# Mutations in a minibinder against a Blautia MOSC domain-containing protein

The target was a MOSC domain-containing protein from uncultured Blautia sp., possibly a single domain of it.

Target sequence: MGQIGKIEKIQYCPQKGRTYIQTEEHKVSVDKGLEGDYHGEKGDASLTLWSLEARTILEDQDFPGICFQKFRENILVSGIDLSKVNPGDCLVAGEVRLKVEKKGKRCHPEACTLEDGRKHCLLRTQTVFLKSLSEGILYEGEEIQVEEQEHE

Starting minibinder sequence: PSEIVKKYLKQILDLSKNYLENGKLTDDDEDKMDELLKKIKKENKDKKDRDRITKLFMNIIQYEEPGFQVDNPDDLKYYIKELYELIQ

Computed backbone of the complex, before any changes:
């Protein structure tokens, strides 16, 4: 039985150098992720999903690591422990199916002073990069469920 | 910075120029940049210089990485200019 959570925020960036725009509903396409998001124009791993619980913890820290200031998610979820989600799993919200392509932001250990944080860094452990398998609409406040795949 | 450190910084500069031209760092390029930073930190004993170089290194790598906001479309050019100035 997969984890069930909630979409807390959907946001996209229409153009390099512009701030992210939050939306209450947003069309998703297989080819580009969130419609109008310039990051999706780059191809693979075009949707970023992150944990509200993880973000809340990092917001209260004096030094949350060197990545936090610039990191922006397309989809913020609550109620899901993303450290237990693996490549090949899917996140499903209504008719939208999102396949996990990669886990976590690539770490650069010589650059980060967060000791032991590489194993416990919440940007590393609670972030997934997704591609949509379907056309559809995501809604803020919508239930989202992990569909696990057996991995060898 | 010492001549050895400048040698490593020149290699990071070359990779960064390719990043600007190609719009992408490959996994191999990121591996090379990580190794170069490791070498720089081993040779450079001045904490202020290490911190400056490390910050610049991360600014370059994160510039257009998925999930990261680009504040200014010209930022990578500015980071490359700063690298060049460190090597002088």

All structures and effects described here are computational predictions, and none has been checked by experiment.

## D34R/M58Q

The D34R/M58Q variant was predicted to impair binding severely. In the parent sequence, D34 on helix 2 formed a salt bridge with target R106 and a hydrogen bond with H108, while M58 on helix 3 lay against target I66, H108 and A111. The variant could not be placed reliably on the target. Charge repulsion and lost hydrophobic contact are both plausible causes.

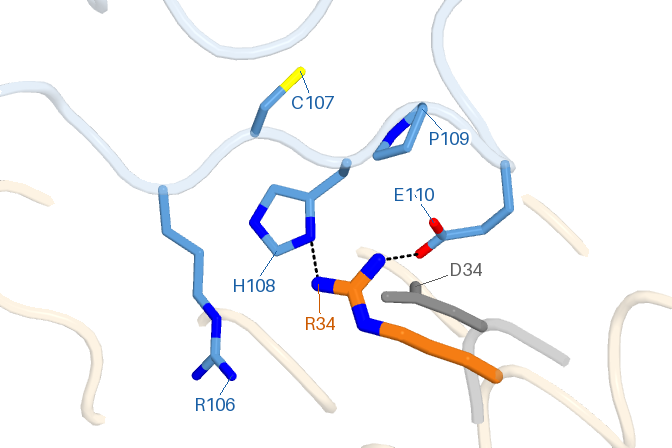
D34R beside target R106, H108 and E110, with the old side chain in gray, the new one in orange and target residues in blue. Each close-up shows one of several predicted models, with close polar atoms joined by dashes; only those that persist from model to model count as bonds in the text.

## E64D

Predicted binding was unchanged by E64D, in the loop after helix 3. The shorter acid kept the salt bridges to target K16 and K42 and exchanged packing against them for a hydrogen bond to target Y38. Charge seemed to matter more than reach.

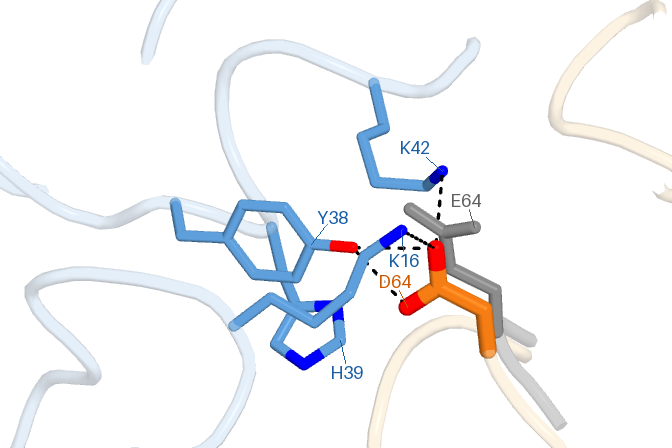
E64D with target K16, Y38, H39 and K42.

## F68Y/D71V

Two loop mutations, F68Y/D71V, made no appreciable difference to predicted binding. Tyrosine touched the same target residues as phenylalanine (C67, K70, F71 and K105), and binder position 71 remained peripheral. Binder E65 gained contact with target H108 and P66 with target F129, while binder F57 left H108 and E64 lost its salt bridge to target K42.

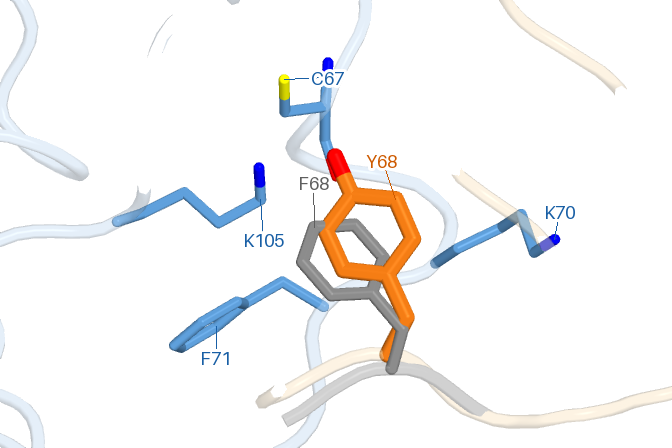
F68Y with target C67, K70, F71 and K105.

## Q69M

With Q69M, predicted binding stayed level. Methionine gave up this loop residue's hydrogen bond to target R72 and its contact with Y20, but still rested against R72 and kept the backbone hydrogen bond to target K70. The glutamine amide therefore appeared dispensable.

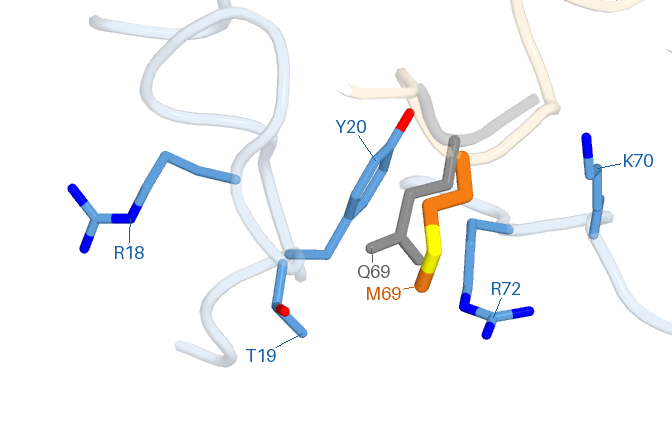
Q69M with target Y20, K70 and R72.

## L37W/E65W

L37W/E65W reduced predicted binding. On helix 2, W37 kept leucine's contacts with target E110 and A111 and added a hydrogen bond to the E110 backbone. In the loop, W65 replaced a salt bridge to target K105 with packing against F71, K105 and F129. The lost charge or the added bulk may have outweighed these gains, but neither mutation was tried alone.

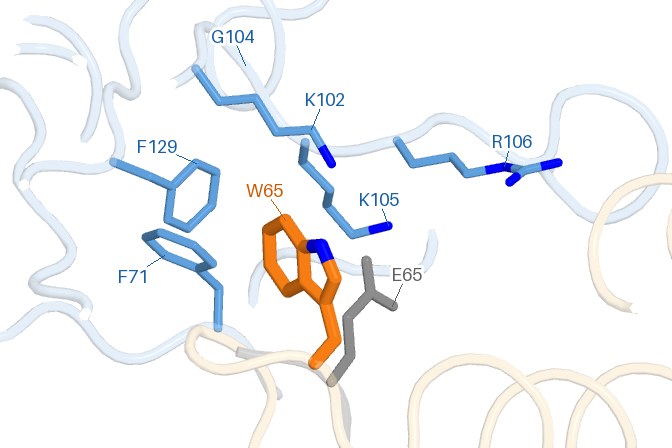
E65W with target F71, K105 and F129.

## D34F

D34F was predicted to impair binding. Phenylalanine still touched target H108 but could form neither the hydrogen bond to it nor the salt bridge to R106. Nearby, binder L37 came away from target E110 and A111, suggesting that the ring also disturbed how helix 2 sat.

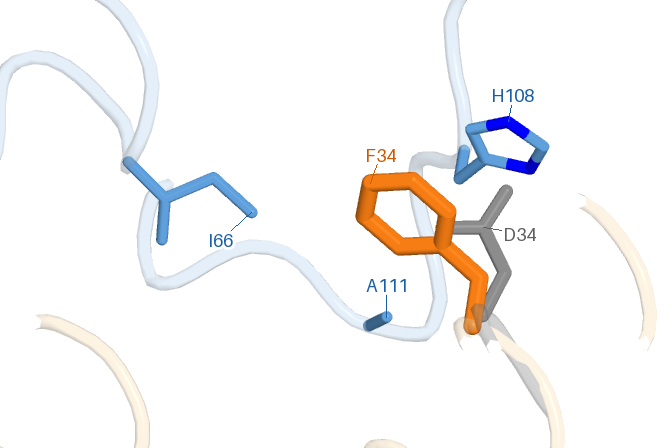
D34F with target I66, H108 and A111, shown with the old binder overlaid on the new pose.

## N44I/F68Y

The N44I/F68Y variant matched the parent sequence in predicted binding. Neither residue at loop position 44 made lasting contact with the target. This time Y68 touched only target K70, and binder V70 lost its backbone bond to target G17. New contacts from binder Y63, E65 and P66 may have compensated.

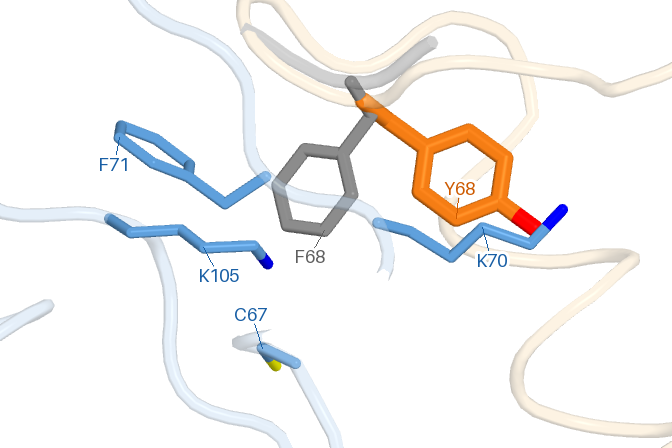
F68Y with target C67, K70, F71 and K105.

## Q69L

Q69L left predicted binding unchanged. Leucine kept the contact with target Y20 and the backbone bond to K70 but no longer engaged R72. As with methionine, an uncharged replacement was tolerated, probably because the backbone bond does not need a particular side chain.

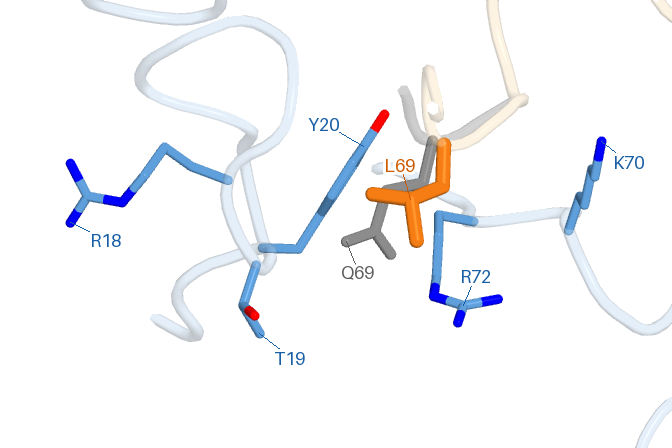
Q69L with target Y20, K70 and R72.

## K41A/F57W

Predicted binding fell with K41A/F57W. Alanine removed the hydrogen bond from K41, on helix 2, to the backbone of target E110. On helix 3, tryptophan reached only the partners phenylalanine already had, target H108 and A111. Either the missing bond or the larger ring could have been responsible.

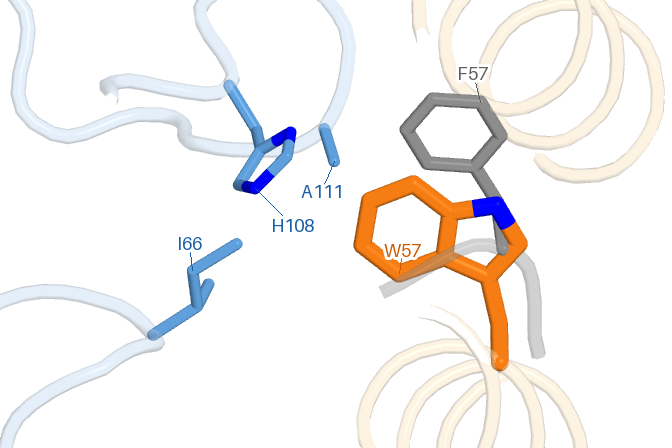
F57W with target I66, H108 and A111.

## F68M

F68M improved predicted binding and was carried forward in the parent sequence. Methionine contacted the same target C67, K70, F71 and K105, and its flexible chain may have fitted among them more easily than a rigid ring. Binder E65 gained a hydrogen bond to target H108, P66 reached target F129, and F57 left H108. Those shifts also accompanied both F68Y variants, so they do not by themselves explain the gain.

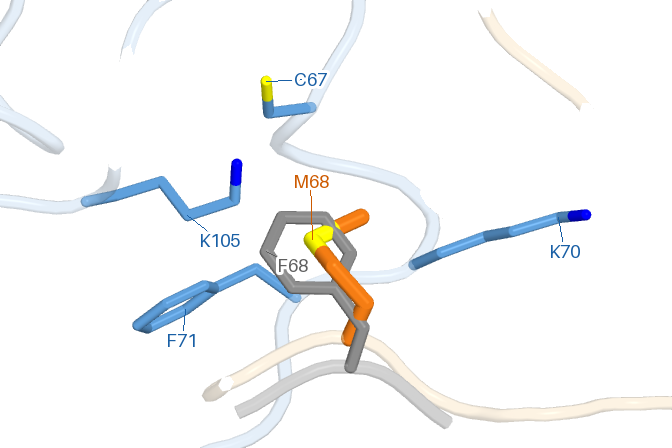
F68M with target C67, K70, F71 and K105.

## D34Y

Against the new parent sequence, D34Y sharply reduced predicted binding. Tyrosine hydrogen-bonded to target H108 and touched E110, but the salt bridge to R106 disappeared. Binder L37 again lost target E110 and A111, and binder M58 lost target I66. Together with D34F, this suggested that a hydrogen bond cannot stand in for the small size and negative charge of aspartate.

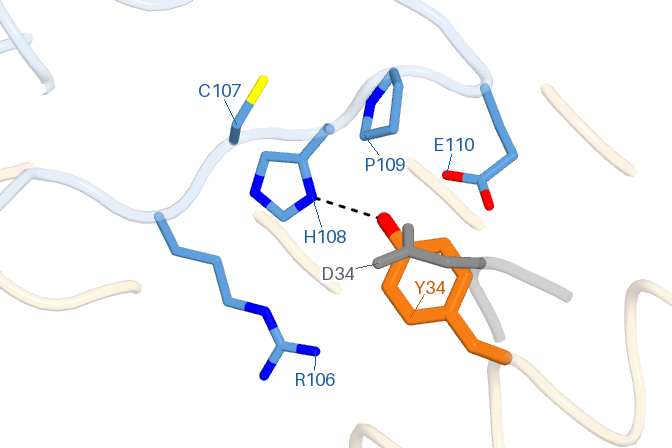
D34Y with target R106, H108 and E110.

## I61E

The helix 3 mutation I61E was predicted to impair binding. Glutamate stayed against target H108 and added a hydrogen bond to it, but binder D34 lost its own contacts with that histidine. The new acid may have competed with D34, or been costly to bury where a hydrophobic residue had been.

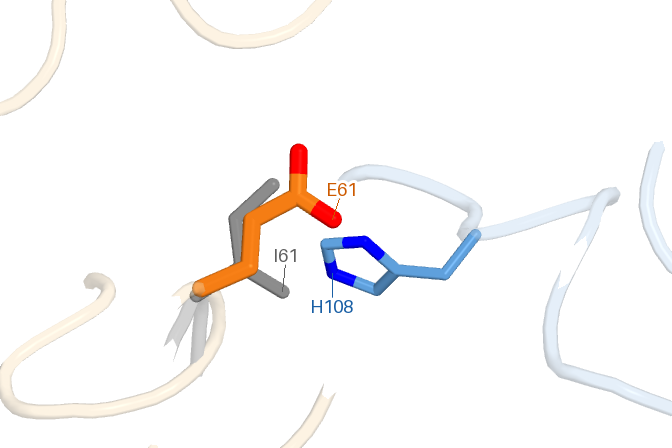
I61E with target H108.

## Q62H

Q62H, also on helix 3, lowered predicted binding. Glutamine had only grazed target I66, C67, K105 and H108, and histidine grazed just C67 and K105. Binder E65 also stopped packing against H108. These small changes offer no clear explanation.

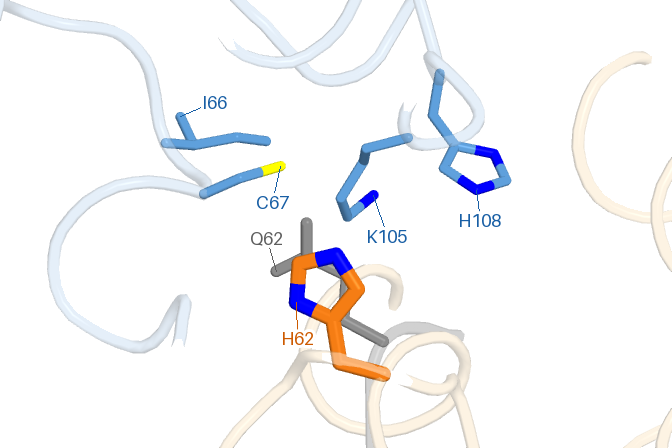
Q62H with target I66, C67, K105 and H108.

## D31W/K38H

Predicted binding was reduced by D31W/K38H, both on helix 2. Tryptophan removed a salt bridge to target R106 and hardly reached that residue, while H38 kept lysine's contact with target E110 and added a hydrogen bond. Binder D34 and E65 lost packing against target H108. The missing salt bridge is a likely contributor, though its effect was not isolated.

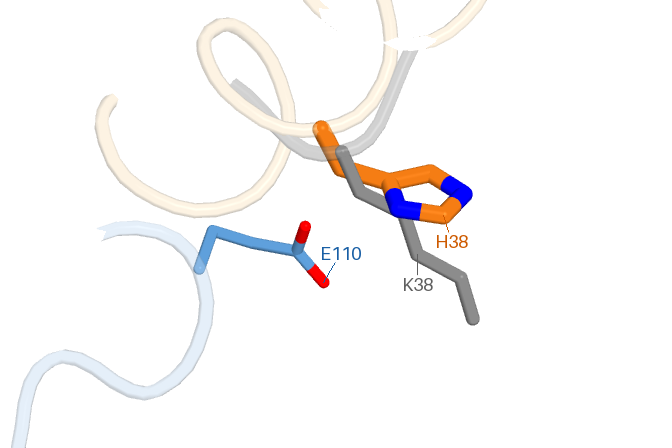
K38H with target E110.

## E30D

E30D had no clear effect on predicted binding. The shorter acid on helix 2 kept both the packing and the salt bridge with target R106. Binder D34 lost its bridge to that arginine, so this one bond appeared expendable when the surrounding acids remained.

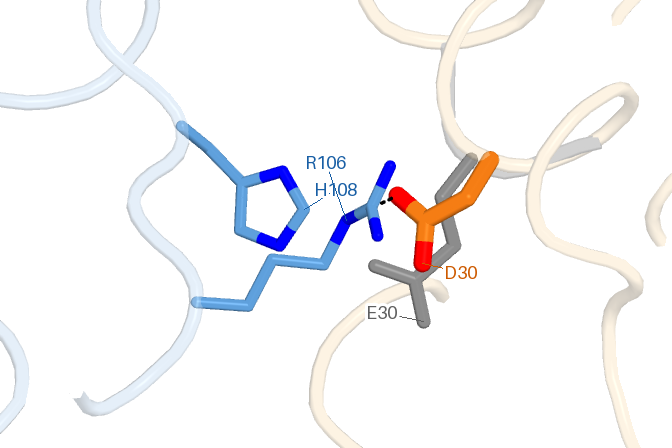
E30D with target R106 and H108.

## E65L/P73L

The loop variant E65L/P73L greatly reduced predicted binding. L65 lost glutamate's salt bridge to target K105 and its hydrogen bond to H108, and only brushed H39. L73 lost proline's contacts with target K16 and G17. Two attachment points went at once, and removing proline may also have loosened the loop.

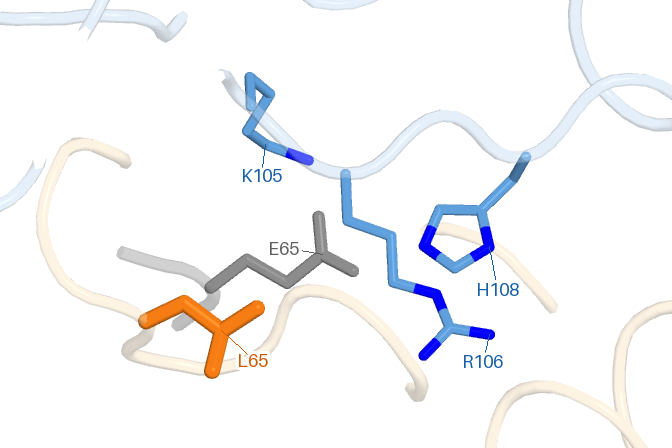
E65L with target K105, R106 and H108.

## Q69E

Q69E was predicted to impair binding. Glutamate formed a salt bridge with target R72 in place of the hydrogen bond and kept the backbone bond to K70, but neighboring binder V70 lost its backbone bond to target G17. That loss was tolerated in N44I/F68Y, so it is an incomplete explanation. Since methionine and leucine had been tolerated at position 69 in the earlier parent sequence, the cost of desolvating a charge may have contributed.

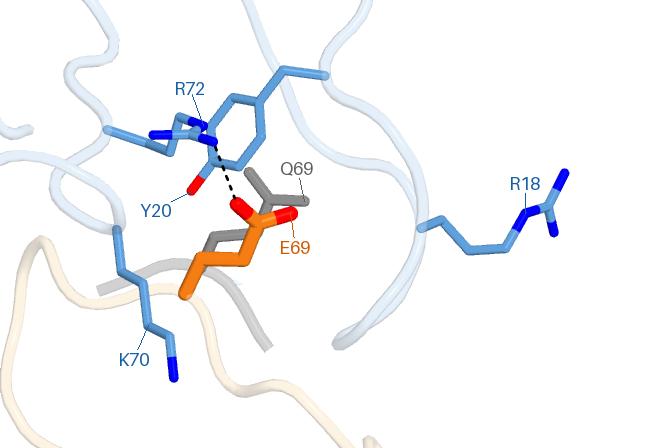
Q69E with target R18, Y20, K70 and R72.

## G67R

Predicted binding dropped steeply with G67R. Glycine had contributed a backbone hydrogen bond to target R72. Arginine kept it and added a salt bridge to target D37, hydrogen bonds to S46, T48 and N74, and packing against H39, T48 and F71. However, binder D34 lost its bridge to target R106, E65 its packing with H108, and V70 its bond to G17. Accommodating so large a side chain probably strained the loop.

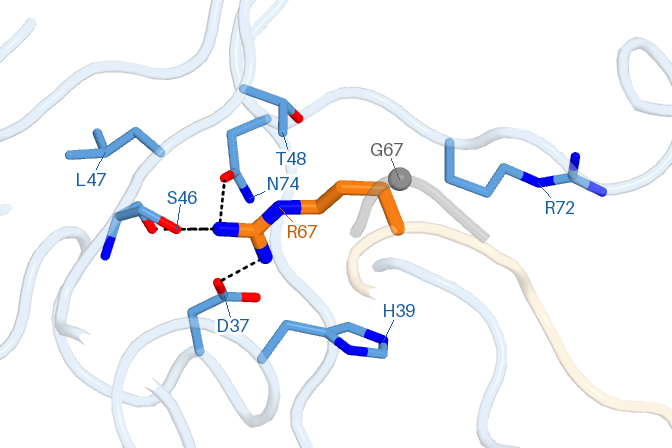
G67R with target D37, H39, S46, T48, R72 and N74.

## I12M/I61V

The I12M/I61V variant improved predicted binding and became the parent sequence. Position 12, on helix 1, stayed clear of the target. The smaller V61 still touched target H108, and binder F57 regained contact with that histidine, although E64 lost its bridge to target K42. Valine may have made room around H108, or methionine may have altered the binder's internal packing; the two effects could not be separated.

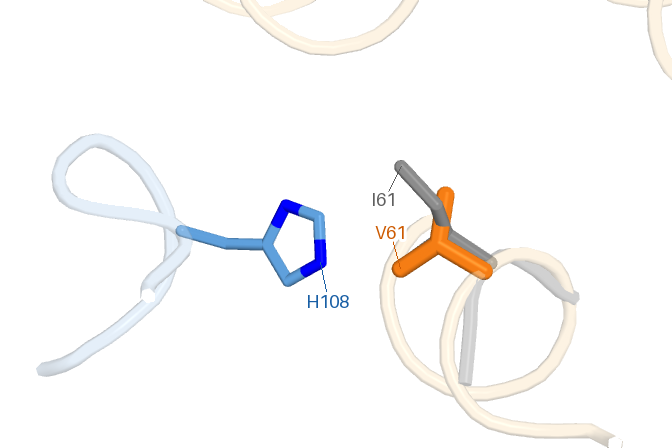
I61V with target H108.

## The resulting design

The best design carried I12M/I61V/F68M. Its predicted binding was greatly improved over the starting sequence, and its interface was modelled with confidence.

Final sequence: PSEIVKKYLKQMLDLSKNYLENGKLTDDDEDKMDELLKKIKKENKDKKDRDRITKLFMNIVQYEEPGMQVDNPDDLKYYIKELYELIQ

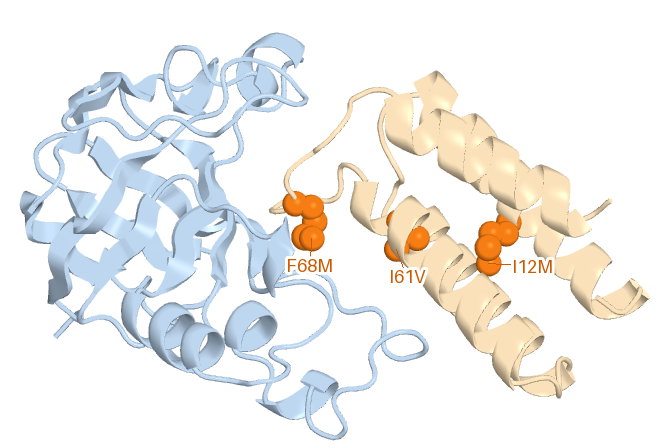
The final complex, with the target in pale blue, the binder in pale orange and the side chains that differ from the start as orange spheres.

## What the predictions favor on this target

The predictions favored acidic binder residues at 30, 31 and 34, facing target R106 and H108. Position 30 accepted either acid, whereas every variant that replaced D34 did worse. Target H108 and A111 were best met by hydrophobic F57 and M58, with a small nonpolar residue at 61 beside H108. Binder L37, K38 and K41 covered target E110, although they were changed only alongside other positions.

In the binder loop, the predictions favored an acid at 64 for target K16, glutamate at 65 for K105 and H108, glycine at 67, and methionine over an aromatic ring at 68. Position 69 accepted uncharged side chains. Backbone bonds from binder residues 67, 69 and 70 to target R72, K70 and G17 held the loop in the model, with P66 and P73 making contact on either side.

The changes to avoid were aromatic residues at 34, acids at 61 or 69, histidine at 62 and arginine at 67. Paired mutations that removed D31, K41, E65 or P73 also impaired predicted binding. Extra contacts were a poor guide: both improved variants changed hydrophobic side chains modestly and kept the same partners at the mutated positions.